Antibody variants against a Loigolactobacillus DUF2969 protein

The target was a DUF2969 domain-containing protein from Loigolactobacillus: MAKQPTKIELKLQDEQLAGKTVQAVFDGKKQIGTIEEVDARHFQVLRPSGDTFIARSFNDGLNELIMAYHLHK

The starting antibody Fv, numbered sequentially along its heavy (H:) and light (L:) chains, was: VH: QVQLVQSGAEVKKPGASVKVSCKAFGYTFTDYMIHWVRQAPGQGLEWVGWIVPYVSLTKYAQKFQGRVTMTRDTSISTAYMELSRLRSDDTAVYYCARPPLDDSDQGLIVWGQGTMVTVSS VL: DIQMTQSPSSVSASVGDRVTIACRASQDISDHLNWYQQRPGKAPQLLIYAASTLQSGVPSRFSGSGSGTDFTLTINSLQPEDFATYYCQQSLGASYTFGGGTKLEIK

Structures and outcomes alike came from computer prediction, with no assay behind them.

L:L92→A + L:A94→S, both in CDR-L3, ranked lower than the starting parent. The leucine had rested against target A40 and F43 and made a backbone hydrogen bond with F58 (unprefixed residues are the target's). Alanine only grazed F43 and F58, while L:S94 kept its position's F58 contact and added a hydrogen bond to Q23. The pair alone could not show which mutation mattered.

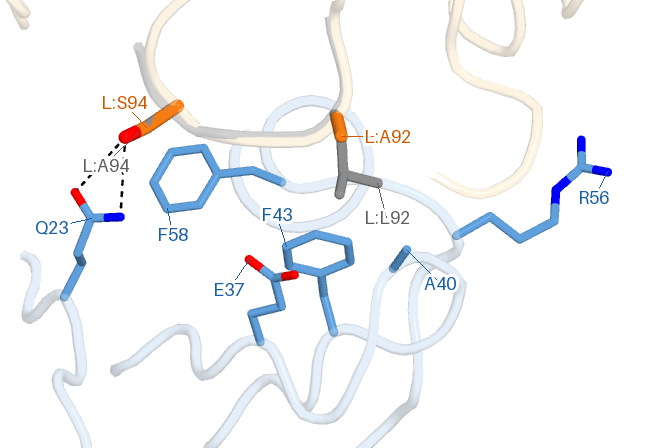
L:L92→A + L:A94→S near Q23, A40, F43 and F58, with old side chains gray, new ones orange and target residues blue. Only one of the repeated predictions is pictured each time, with dashes for its possible hydrogen bonds; some don't hold up in repeat predictions, and the text doesn't count them.

H:D105→H left the ranking about the same. This CDR-H3 aspartate had formed a salt bridge with R56 and a hydrogen bond with S57, but sat near the like-charged D60. Histidine merely brushed R56. Relief of that repulsion, plus new contacts from H:Q106 to N59 and D60, may have offset the losses.

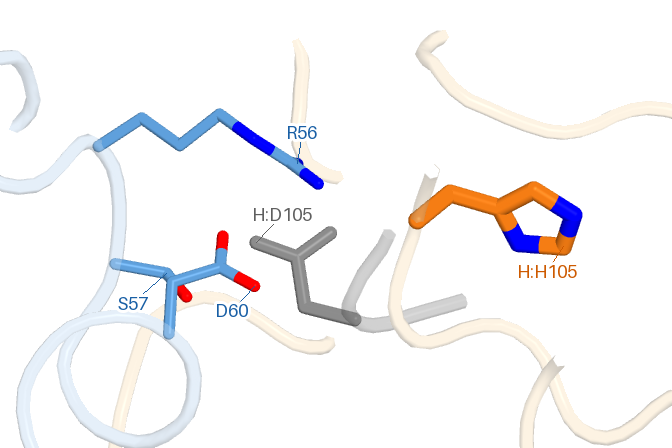
H:D105→H beside R56, S57 and D60.

With H:V55→S + L:D28→Y, the modelled interaction got far weaker. In CDR-H2, the valine had nestled against L10 and I66 and hydrogen-bonded to L10 backbone to backbone; in CDR-L1, the aspartate had touched A40. The variant could not be placed reliably, so lost hydrophobic packing is only a possible cause.

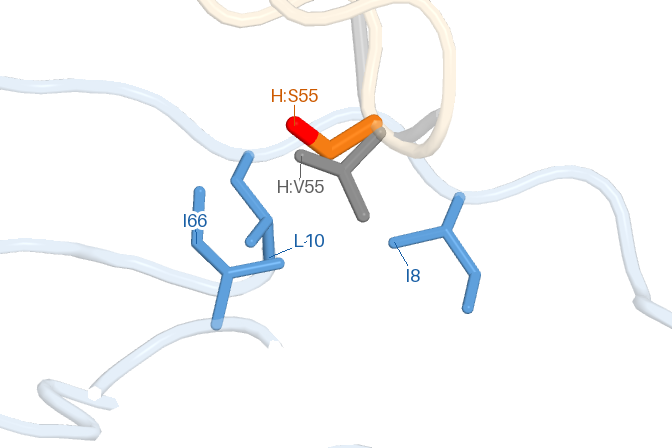
H:V55→S among I8, L10 and I66.

L:G93→E ranked about level with the parent. Glycine had scarcely reached F58, and glutamate brought a negative charge close to E37 at no apparent cost.

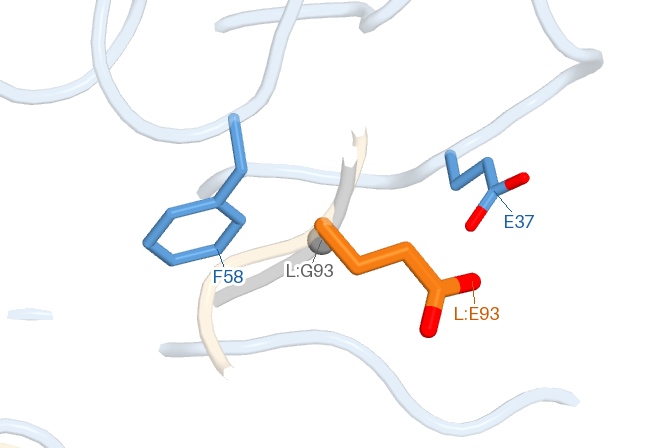
L:G93→E with E37 and F58.

L:D31→W + L:A94→T ranked far lower. Tryptophan removed the charge behind a CDR-L1 salt bridge to R56, and threonine added a branched side chain where alanine had met F58. Either could have hurt, but no dependable model of the complex emerged.

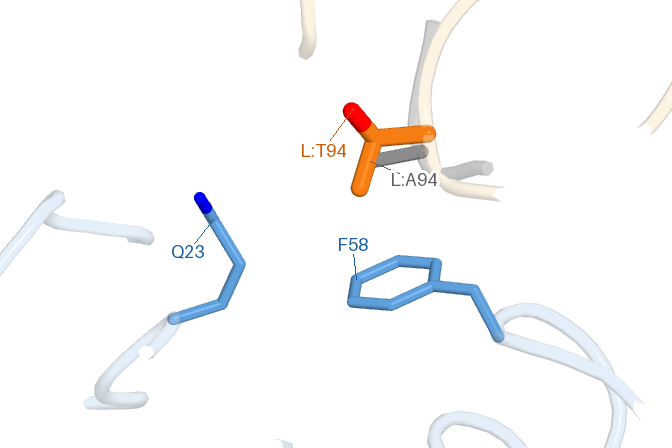
L:A94→T next to Q23 and F58.

On its own, L:L92→A weakened the modelled interaction. The backbone bond to F58 survived, while the packing against A40 and F43 disappeared, as did that of H:D105 against S57. Alanine thus sufficed to lower the rank without L:A94→S, although that did not establish a need for bulk here.

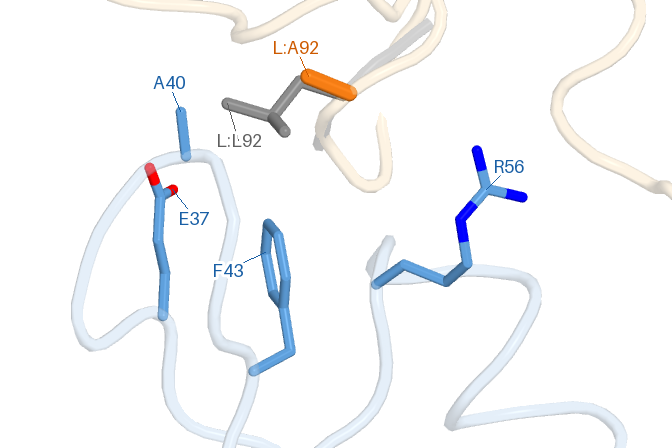
L:L92→A near E37, A40, F43 and R56.

L:G93→D made little difference. Like glycine, aspartate only skimmed F58. Together with the glutamate result, this suggested room for a side chain that the interface did not depend on.

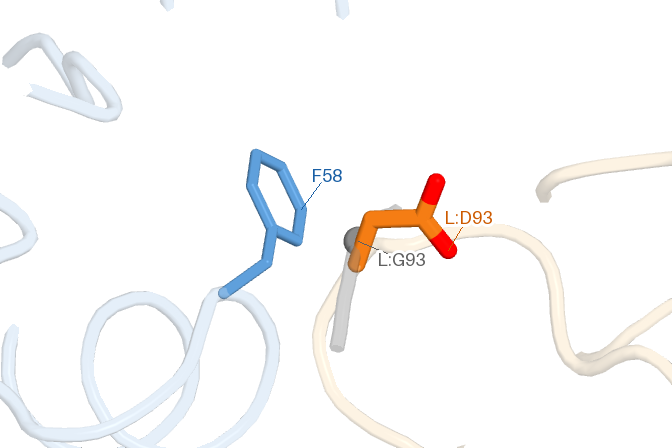
L:G93→D beside F58.

H:V55→N + L:A94→N fell far below the parent. Both mutations put polar amides where nonpolar side chains had met hydrophobic partners: L10 and I66 for valine, F58 for alanine. Burying an amide without hydrogen-bond partners is costly, but the predicted arrangement was too uncertain to confirm that explanation.

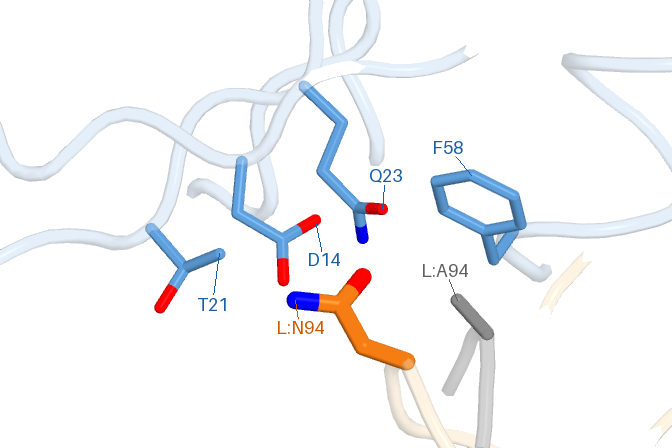
L:A94→N laid onto the parent's pose, near D14, T21, Q23 and F58.

L:S30→A strengthened the modelled interaction, and this variant became the parent. Both residues lay against the target loop at A40 and R41, so the contacts did not explain the gain. Possibly a methyl group suited this spot better than a hydroxyl that had to shed water.

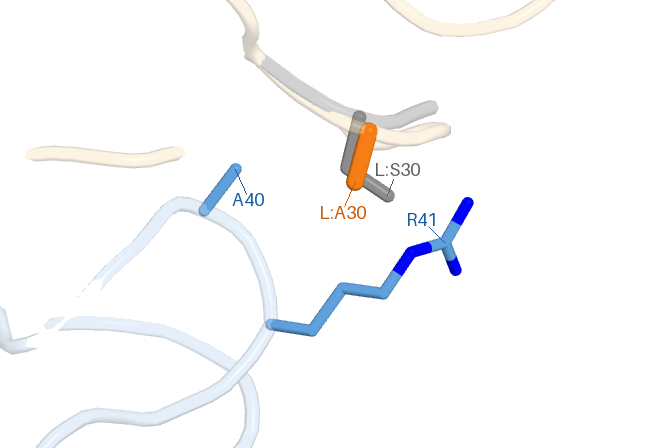
L:S30→A against A40 and R41.

H:D105→T + L:G93→L roughly tied with the new parent. Threonine gave up the R56 salt bridge and S57 hydrogen bond but removed the charge near D60, while leucine reached F43. The effects may have cancelled, or each may have been small.

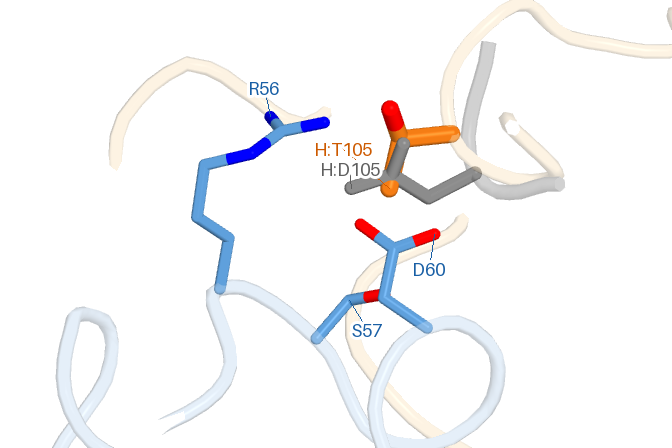
H:D105→T near R56, S57 and D60.

For H:D105→A + L:L92→Y, the rank dropped. Alanine lost the bonds to R56 and S57. Tyrosine added hydrogen bonds to E37 and the R41 backbone, yet L:A30 lost A40 and H:D103 lost its salt bridge to R56. Since other H:D105 replacements had been tolerated, the bulky ring was the likelier cause, though it was not tested alone.

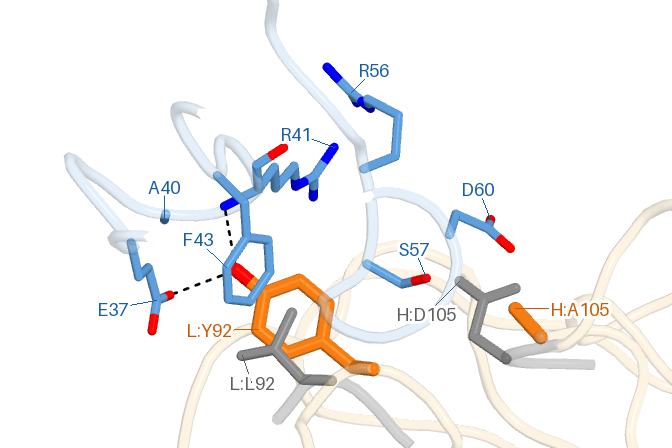
H:D105→A + L:L92→Y with E37, R41, F43, R56 and S57.

H:Y54→L + L:L92→G ranked higher, and both mutations were carried forward. H:L54 still leaned on target H70, without tyrosine's hydrogen bond. L:G92 shed the A40 and F43 packing but kept the F58 backbone bond, and L:H32 gained a hydrogen bond to the A40 backbone. Alanine had lost the same packing and ranked lower, so perhaps glycine's flexibility helped, or H:L54 outweighed a loss.

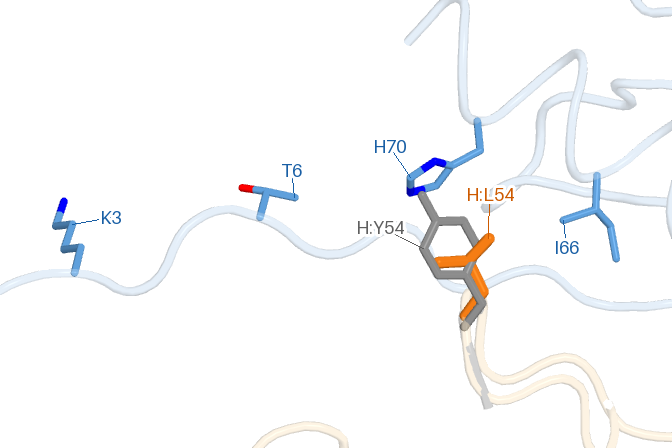
H:Y54→L near K3, T6, I66 and H70.

After H:W50→H, the modelled interaction was essentially unchanged. Tryptophan had pressed against L62 on the target helix, whereas the smaller ring hardly reached N59 or L62, and H:K59 lost its hydrogen bond to Q23. Those contacts appeared dispensable in this parent.

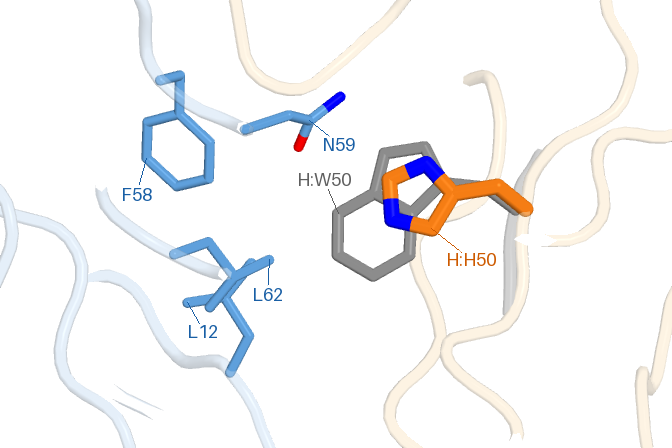
H:W50→H among L12, F58, N59 and L62.

H:V55→I made the modelled interaction far weaker. Isoleucine retained valine's packing with I8, L10 and I66 and its backbone bond to L10, so the contacts offered no explanation. One inference is that the site fitted valine too closely to take an extra carbon comfortably.

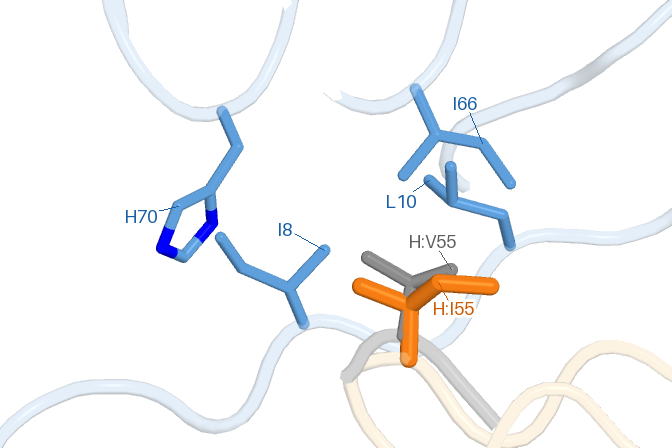
H:V55→I with I8, L10, I66 and H70.

H:P99→M + H:D102→S ranked higher and became the next parent. Neither original CDR-H3 residue had held a steady contact, and the replacements only grazed N59 and N63, respectively. L:Y96 gained a hydrogen bond to N59, while H:M33, H:K59 and L:H32 lost contacts. Removing a proline and a charge may have let the loop settle differently, but neither mutation could be credited separately.

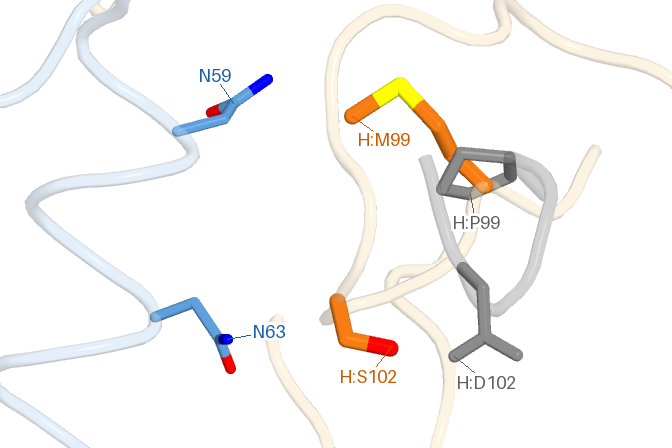
H:P99→M + H:D102→S near N59 and N63, with the parent laid onto the variant's pose.

H:L101→D + L:G92→Y gave a weaker modelled interaction. Aspartate lost leucine's packing against N63. Tyrosine again engaged E37, R41 and F43, and again L:A30 lost A40; hydrogen bonds from L:H32 to A40 and framework L:S67 to R41 also vanished. The ring may have displaced its neighbours, though H:D101 could share the blame.

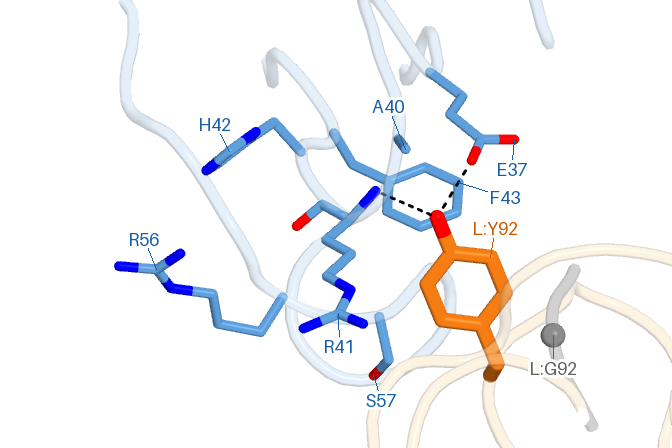
L:G92→Y beside E37, A40, R41 and F43.

H:M33→Q + H:S102→R ranked about the same, leaving the parent in place. Where the old residues had made only glancing contact, glutamine in CDR-H1 hydrogen-bonded to N59, and arginine formed a salt bridge with E64 and lay against M67. The cost of desolvating these groups may have absorbed the benefit.

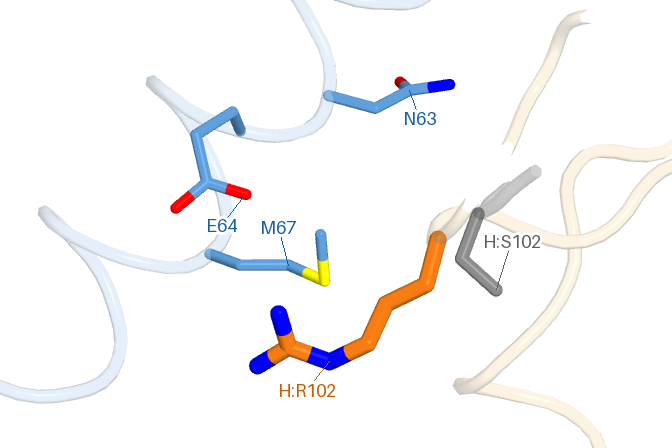
H:S102→R with N63, E64 and M67.

The best design carried H:Y54→L + H:P99→M + H:D102→S + L:S30→A + L:L92→G, ranked far higher than the start and had a confidently predicted interface: VH: QVQLVQSGAEVKKPGASVKVSCKAFGYTFTDYMIHWVRQAPGQGLEWVGWIVPLVSLTKYAQKFQGRVTMTRDTSISTAYMELSRLRSDDTAVYYCARMPLSDSDQGLIVWGQGTMVTVSS VL: DIQMTQSPSSVSASVGDRVTIACRASQDIADHLNWYQQRPGKAPQLLIYAASTLQSGVPSRFSGSGSGTDFTLTINSLQPEDFATYYCQQSGGASYTFGGGTKLEIK

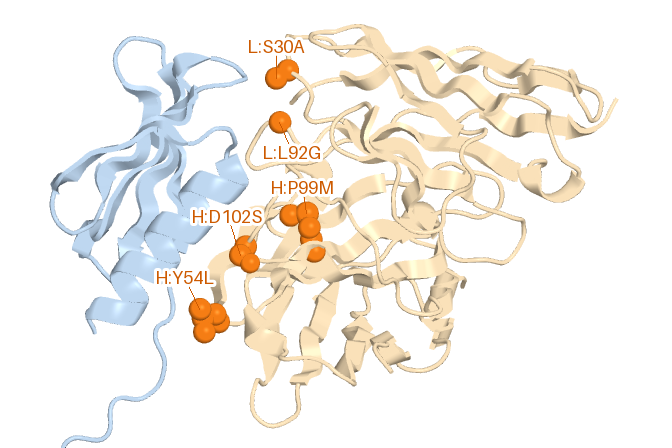
The final complex, with the target pale blue, the binder pale orange and side chains that differ from the start as orange spheres.

Against this target, the predictions favored a hydrophobic CDR-H2: H:V52 on I66, H:L54 on H70, H:L57 across L10, K11, L12 and L62, and especially valine at H:V55, against I8, L10 and I66. Polar contacts accompanied it, with H:K59 pairing with D14, H:S104 with D60, L:Y96 with N59 and L:D28 with R41, though none was tested alone. In CDR-H3, H:L101 met N63, and H:M99 with H:S102 was preferred as a pair.

On the light chain, the predictions favored small residues: L:A30 against A40 and R41, L:A94 against F58, and L:G92 when combined with H:L54. H:W50, H:D105 and L:G93 tolerated the replacements tried. The rankings argued against replacing H:V55, even with isoleucine, and against alanine at light-chain position 92. On the less certain evidence of paired mutations, they also disfavored tyrosine there, aspartate at H:L101 and larger polar residues at L:A94.